# Design review: a minibinder for a Sordariales rhodanese domain-containing protein

Target sequence: MGVHVHEHCLKMARREDGTPWWSAFPEPSSSPVKITWSEVARLLQDRDQSQPREFLLVDTRRTDCIGGTIQGSLNIPAHSFYLMRVMLYDLCKQAGIKRIVFYCGSSNGRGPRCAAWMQDYINSVSDGSGSDYESDSGCSAEMTTQVMVGGIRGWVKAYGGEMMEGYDEKTWEHPKPDEETY

Starting binder, 68 residues: MEKEEKAKELFRKGLKNANNSEELQKVLDALLKEIEELSPKEIESFLKNPKEVKDKILEIWAKELEKQ

Folding the sequences together gives this model.
């Protein structure tokens, strides 16, 4: 019984040569800070909507990005994220975003990897890459990345559809396999 | 203003409310689709030239914005 479920979950997100999809990109070196879904809920609940948003949620799901997303999330599939990181940094910096929280289905693969890639880039800009838009060294902690532990599956278990957009209960009764198991 | 300033304005305005604007996500989705269609050689070239990646993405962003 359990063996068949295990085997089926392993078939997703493979490159044509059988290697993981992330092997096309450099291996990240940062270890992103973990944040709980209760802490994310606090960010959403405490936000003063008369003020600019200081945090951004990034949903890194691709084919399993169904059944709703946490309120205010941008969907940037992990498979496309690495090339987007420079643009995202510039957009976030100009918008005053200080905290970028990544998640996926379970936050065991896609979310952590994207957060680490982004943090590596943020760190490289802080080390004096010469960009006029680089953060002040005294403000290097102004932009940081985090990973929401448990992903959106954990969120739904804890909060149901609360603070979600497009929530669909039927989807979560029979959730799609998490691509990051590959 | 140029393409970069338009992208920044869309991004900032699209995040103003509790829910992101549908325009922002539609433009982003179209951009991400074009990124997913890049060939292995194109990806390899972009990995070697990070500054050119941003310029190319802005060109794609501007093109998708005009289509919307």
């Amino acid at each position: 019984m359990g063996v068949h479920v295990h085997e089926h979950c392993l078939k997703m997100a493979r490159r044509e040569d059988g290697t993981p999809w992330w092997s096309a990109f450099p291996e990240p070196s940062s270890s992103p800070v973990k944040i709980t879904w209760s802490e994310v809920a606090r960010l959403l609940q405490d936000r003063d909507q008369s003020q600019p948003r200081e945090f951004l949620l990034v949903d890194t799901r691709r084919t399993d990005c169904i059944g709703g997303t946490i309120q205010g999330s941008l969907n940037i599939p992990a498979h496309s994220f690495y090339l987007m990181r420079v643009m995202l940094y510039d957009l976030c910096k100009q918008a005053g975003i200080k905290r970028i929280v990544f998640y996926c289905g379970s936050s065991n693969g896609r979310g952590p990897r994207c957060a680490a890639w982004m943090q590596d880039y943020i760190n490289s800009v802080s080390d004096g890459s010469g960009s006029d838009y680089e953060s002040d060294s005294g403000c290097s902690a102004e932009m940081t990345t985090q990973v929401m532990v448990g992903g959106i599956r954990g969120w739904v278990k804890a909060y149901g559809g609360e603070m979600m957009e497009g929530y669909d209960e039927k989807t979560w009764e029979h959730p799609k396999p998490d691509e990051e198991t590959y | 203003m140029e393409k970069e300033e338009k992208a920044k304005e869309l991004f900032r305005k699209g995040l103003k409310n509790a829910n992101n604007s549908e325009e922002l996500q539609k433009v982003l989705d179209a951009l991400l689709k074009e990124i997913e269609e890049l060939s292995p050689k194109e990806i390899e070239s972009f990995l070697k030239n990070p500054k050119e990646v941003k310029d190319k993405i802005l060109e794609i962003w501007a093109k998708e914005l005009e289509k919307q």

The site was a largely hydrophobic surface with polar edges. Binder helix 1 lay against target L91, C92, Q94, A95 and I97, while helix 2 followed the target strand from L74 to I76 and continued to S80 and M84. Helix 3 reached target Y82, and helix 4 covered target L83, M84, V86, M87 and L91, with a salt bridge from binder K54 to target D90.

All structures and outcomes here were computed, and none was confirmed by experiment. Each trial changed the working design, meaning the best binder up to that point.

## Trial 1: L32V+L47K

Binder L32 rested against target I76 and M84, and binder L47 against target Y82. Following L32V+L47K, the target was predicted to be bound better than by the starting design, and both changes were carried forward.

The smaller V32 met target P77 and S80. K47 hydrogen-bonded to the backbone of target A24 and touched F25, while binder I43 and F46 gained target F25 and L83, respectively. Closer engagement of helix 3 may explain the gain, but neither change was tested alone.

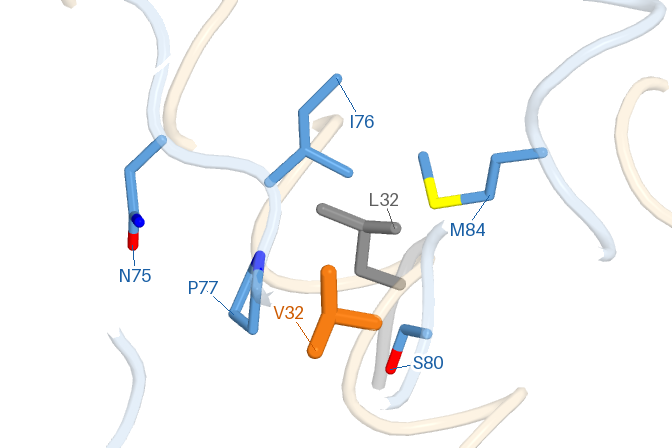
L32V near target I76, P77, S80 and M84, with the old side chain gray, the new one orange and target residues blue. Each close-up shows one of several predicted models, with close polar atoms joined by dashes; some don't hold up in repeat predictions, and the text doesn't count them.

## Trial 2: R12L+L58F

Binder R12 hydrogen-bonded to target Q94 and lay against Q94 and A95; binder L58 touched target M87. The variant was predicted to leave the binder less able to bind the target, and was dropped.

L12 added target L91 but could not form the hydrogen bond, and F58 traded target M87 for L91. Binder K8 also lost target Q94, so a looser hold on this polar edge may have contributed.

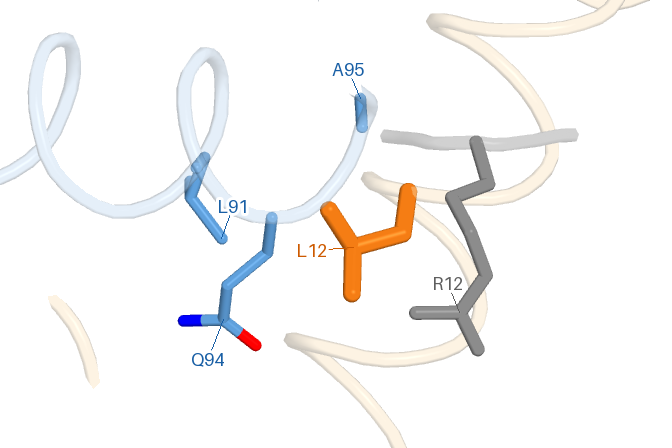
R12L beside target L91, Q94 and A95.

## Trial 3: R12L+I57F

Binder R12, the hydrogen-bond partner of target Q94, was changed along with binder I57, which sat on target M84 and M87. Modelled binding strength was lower than for the working design.

The hydrogen bond disappeared again, and F57 exchanged target M84 for L91. Either change could have been responsible.

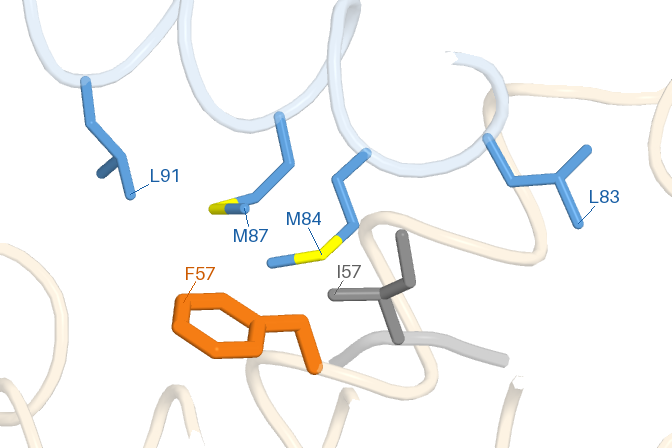
I57F beside target L83, M84, M87 and L91.

## Trial 4: A18P

Binder A18, near the start of helix 2, had no consistent contact with the target. With the working design as the baseline, A18P raised predicted affinity, and it was kept alongside L32V+L47K.

P18 had no consistent contact either, so the interface offered no explanation. Proline restricts the backbone and is often tolerated where a helix begins, so it may have steadied the binder's shape.

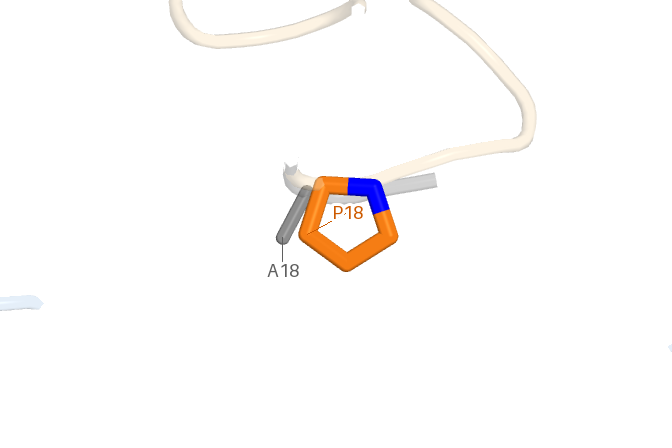
A18P, with no target residue close enough to draw.

## Trial 5: F11M+I57F

Binder F11 nestled among target L88, L91, C92 and A95, and binder I57 met target M84 and M87. For binding to the target, the computed result was a large loss relative to the working design.

M11 retained only target L91, F57 again left target M84 for L91, and the binder shifted on the site. Methionine probably filled less of the space than the aromatic ring had, although this trial did not separate the changes.

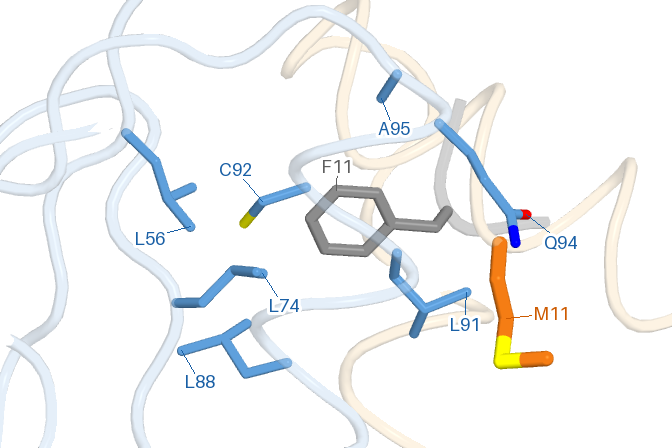
F11M among target L88, L91, C92 and A95.

## Trial 6: S21N+A30L

Neither S21 nor A30 of the binder touched the target consistently. Bearing S21N+A30L, the binder was predicted to bind much less strongly.

N21 hydrogen-bonded to the backbone of target G72, while L30 found no lasting partner. Binder K8 lost its backbone hydrogen bond to target Q94, and binder F11 lost target A95. The new bond apparently did not offset the disturbance to helix 1.

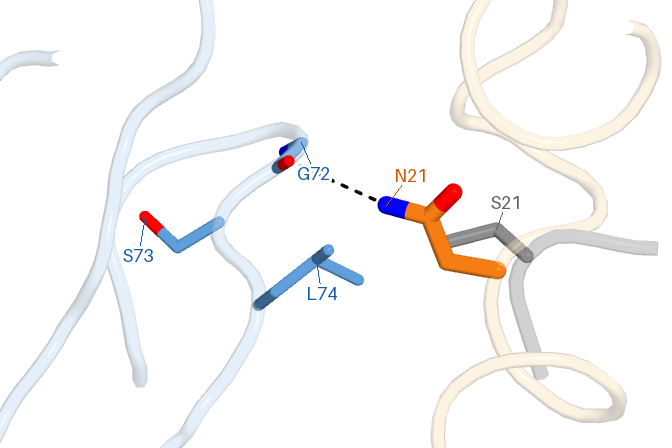
S21N beside target G72, S73 and L74.

## Trial 7: K51Q

Binder K51, in helix 4, made no lasting contact with the target. After K51Q, the target was expected to be bound about as well as by the working design, which was retained.

Q51 also lacked a partner, suggesting that this charge mattered little.

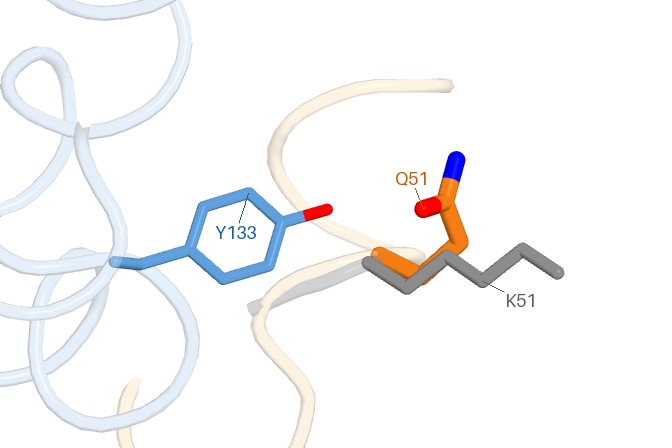
K51Q near target Y133.

## Trial 8: I57F

Binder I57, seated on target M84 and M87, was now changed alone. In the prediction, I57F left the binder less able to bind the target.

F57 kept target M87 but lost M84, as in both earlier pairings. Branched isoleucine probably fitted these methionines better than a broad, rigid ring.

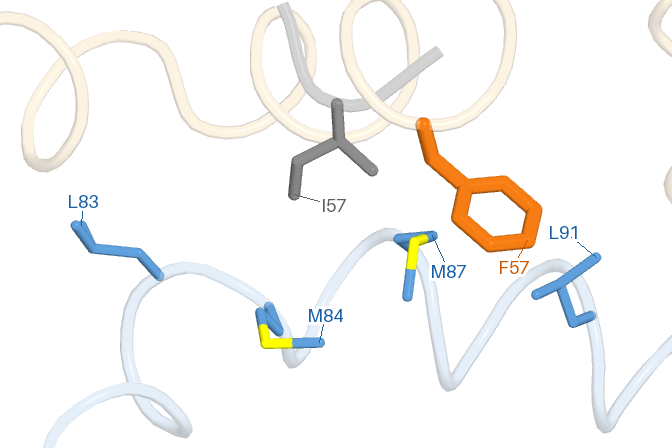
I57F with target L83, M84, M87 and L91.

## Trial 9: F11M+S21N

Binder F11 occupied the patch formed by target L88, L91, C92 and A95, whereas binder S21 had no regular partner. Predicted binding strength was far lower than for the working design.

M11 again held only target L91. N21 hydrogen-bonded to target R53 and the backbone of G72 and S73, and touched L74. These polar contacts seemingly could not replace the lost packing, though neither change was ever tested alone.

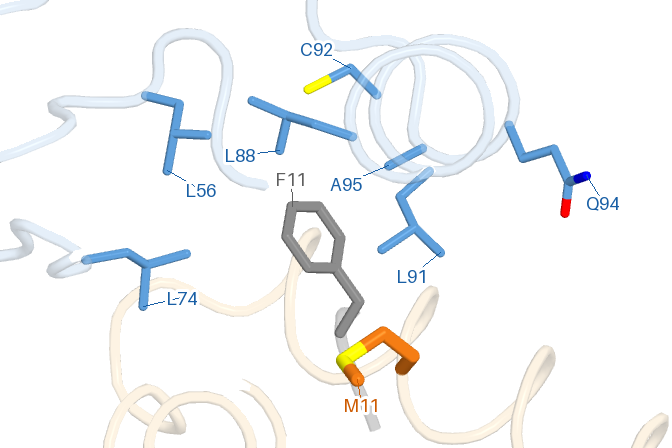
F11M with target L88, L91, C92 and A95.

## Trial 10: L15F

Binder L15 leaned on target I97. Against the working design, L15F sharply lowered modelled affinity.

F15 reached target R53, F55 and L56 as well as I97, but binder K8, F11 and R12 each lost contact elsewhere, including F11 with target L88. The larger ring probably won its contacts by unseating its neighbours.

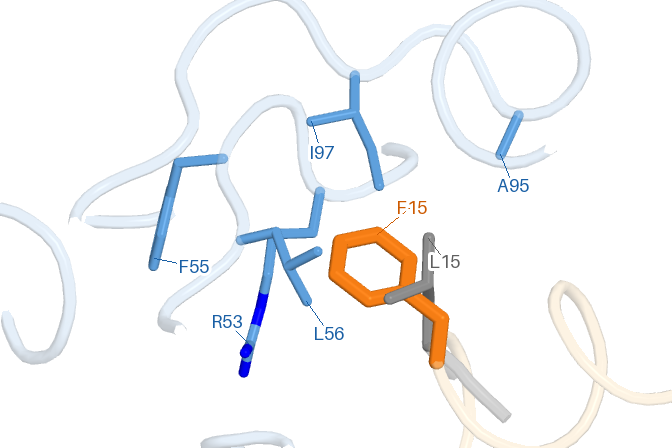
L15F among target R53, F55, L56 and I97.

## Trial 11: G14M

Binder G14 only grazed target R53. Computed binding for G14M showed a large loss relative to the working design.

M14 reached target L74, while binder F11 lost target L88 and binder R12 lost target A95. Having no side chain here may have let helix 1 sit close to the target.

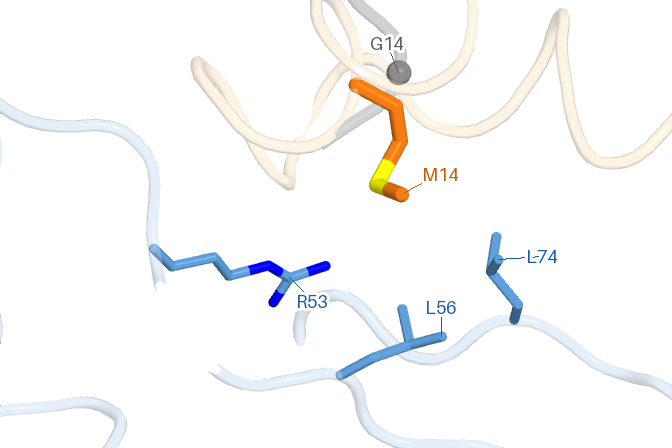
G14M beside target R53, L56 and L74.

## Trial 12: E22K

Binder E22, in helix 2, had no regular target partner. Bearing E22K, the binder was predicted to bind with about the same strength, and the change was not kept.

K22 found no partner either, which probably explains why reversing the charge was tolerated.

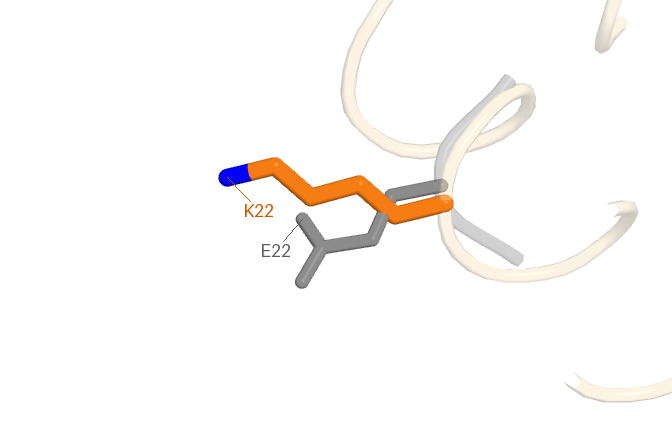
E22K, with no target residue near enough to show.

## Trial 13: E64Y

Binder E64, late in helix 4, did not consistently touch the target. Following E64Y, the target was predicted to be bound less well than by the working design.

Y64 made no lasting contact either, leaving the loss unexplained.

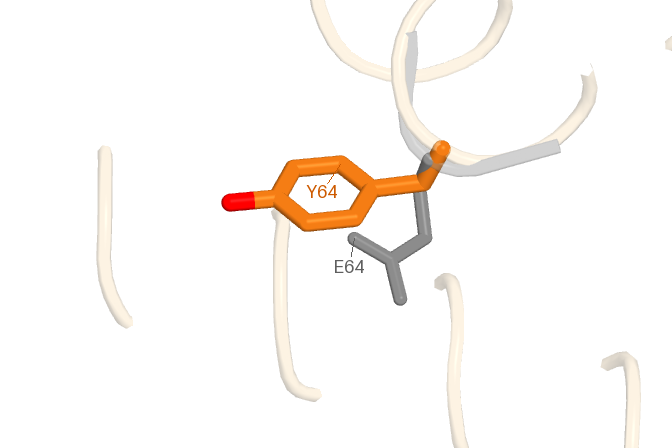
E64Y, with no target residue within drawing range.

## Trial 14: R12L+L58F

This pair was applied again, now with A18P present. Binder R12 still engaged target Q94 and A95, and binder L58 target M87. The variant was predicted to leave the binder far less able to bind.

L12 lacked the hydrogen bond to target Q94, and F58 moved to target L91. Binder K8 also lost its backbone hydrogen bond to target Q94, and binder K54 lost target M87. Loosening at both places may explain the loss.

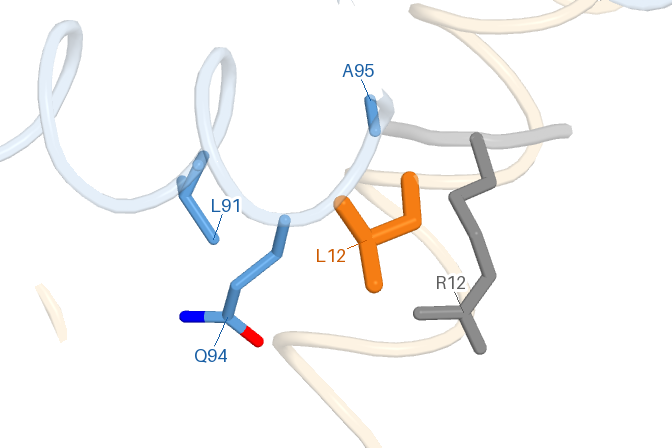
R12L with target L91, Q94 and A95.

## Trial 15: L15A+E44D

Binder L15 rested on target I97, and binder E44 just brushed target A24. Modelled binding strength was lower than for the working design.

A15 made only glancing contacts and D44 no consistent ones, although binder K16 gained hydrogen bonding to the backbone of target R53. Alanine was probably too short to replace leucine, but E44D may have contributed.

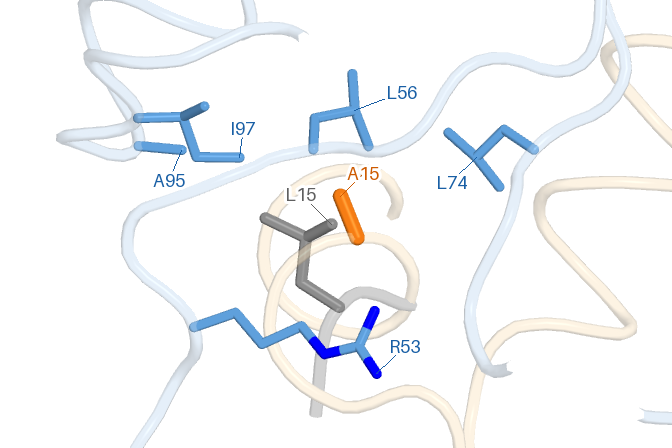
L15A among target R53, L56, L74 and I97.

## Trial 16: E4M

Binder E4 sat close to target D90, another negative charge. Relative to the working design, E4M lowered predicted affinity.

M4 removed that pairing and touched target M87, so the contacts did not explain the loss. Glutamate may have stabilized helix 1, since negative charge often suits a helix's amino end.

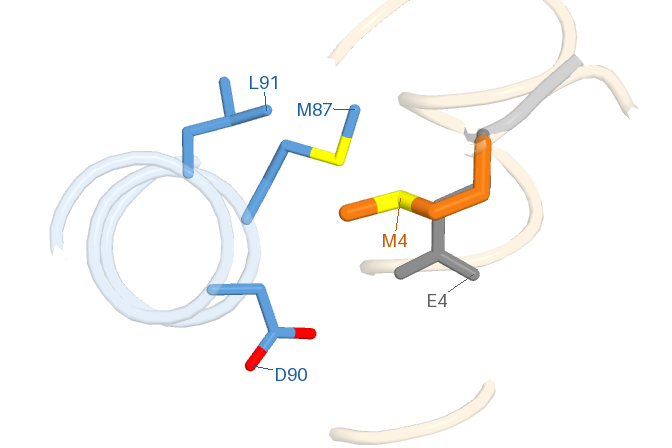
E4M near target M87, D90 and L91.

## The resulting design: A18P+L32V+L47K

The best design combined the changes from trials 1 and 4. It was predicted to bind far better than the starting binder, and its interface was modelled with confidence.

Final binder: MEKEEKAKELFRKGLKNPNNSEELQKVLDALVKEIEELSPKEIESFKKNPKEVKDKILEIWAKELEKQ

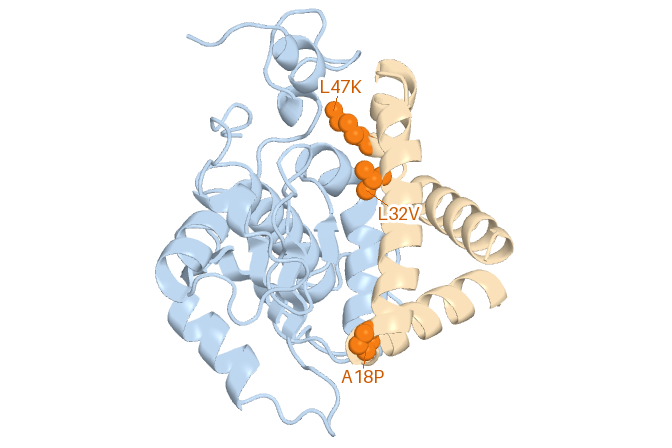
The whole final complex, with the target pale blue, the binder pale orange and the side chains from A18P+L32V+L47K as orange spheres.

## What the predictions favored

The predictions favored closely fitted hydrophobic side chains: an aromatic F11 among target L88, L91, C92 and A95, a medium-sized L15 on target I97, and a branched I57 on target M84 and M87, with glycine at binder position 14. Binder L24, L28, L31, I35, V53 and W61 extended this surface but were never varied.

At the edges, the favored design had hydrogen bonds from binder K8 and R12 to target Q94, and from binder Q25 and K47 to the target backbone at N75 and A24, plus the salt bridge from binder K54 to target D90. Binder V32 and K47 were favored as a pair, and P18 on its own.

The predictions argued against extra bulk at binder positions 14, 15 and 57, against E4M and E64Y, and against every tested combination containing F11M, R12L, L15A or S21N. Binder positions 22 and 51 tolerated the charge changes tried. Added contacts were a poor guide to predicted affinity, especially when helix 1 lost part of its hold on target L88, Q94 or A95.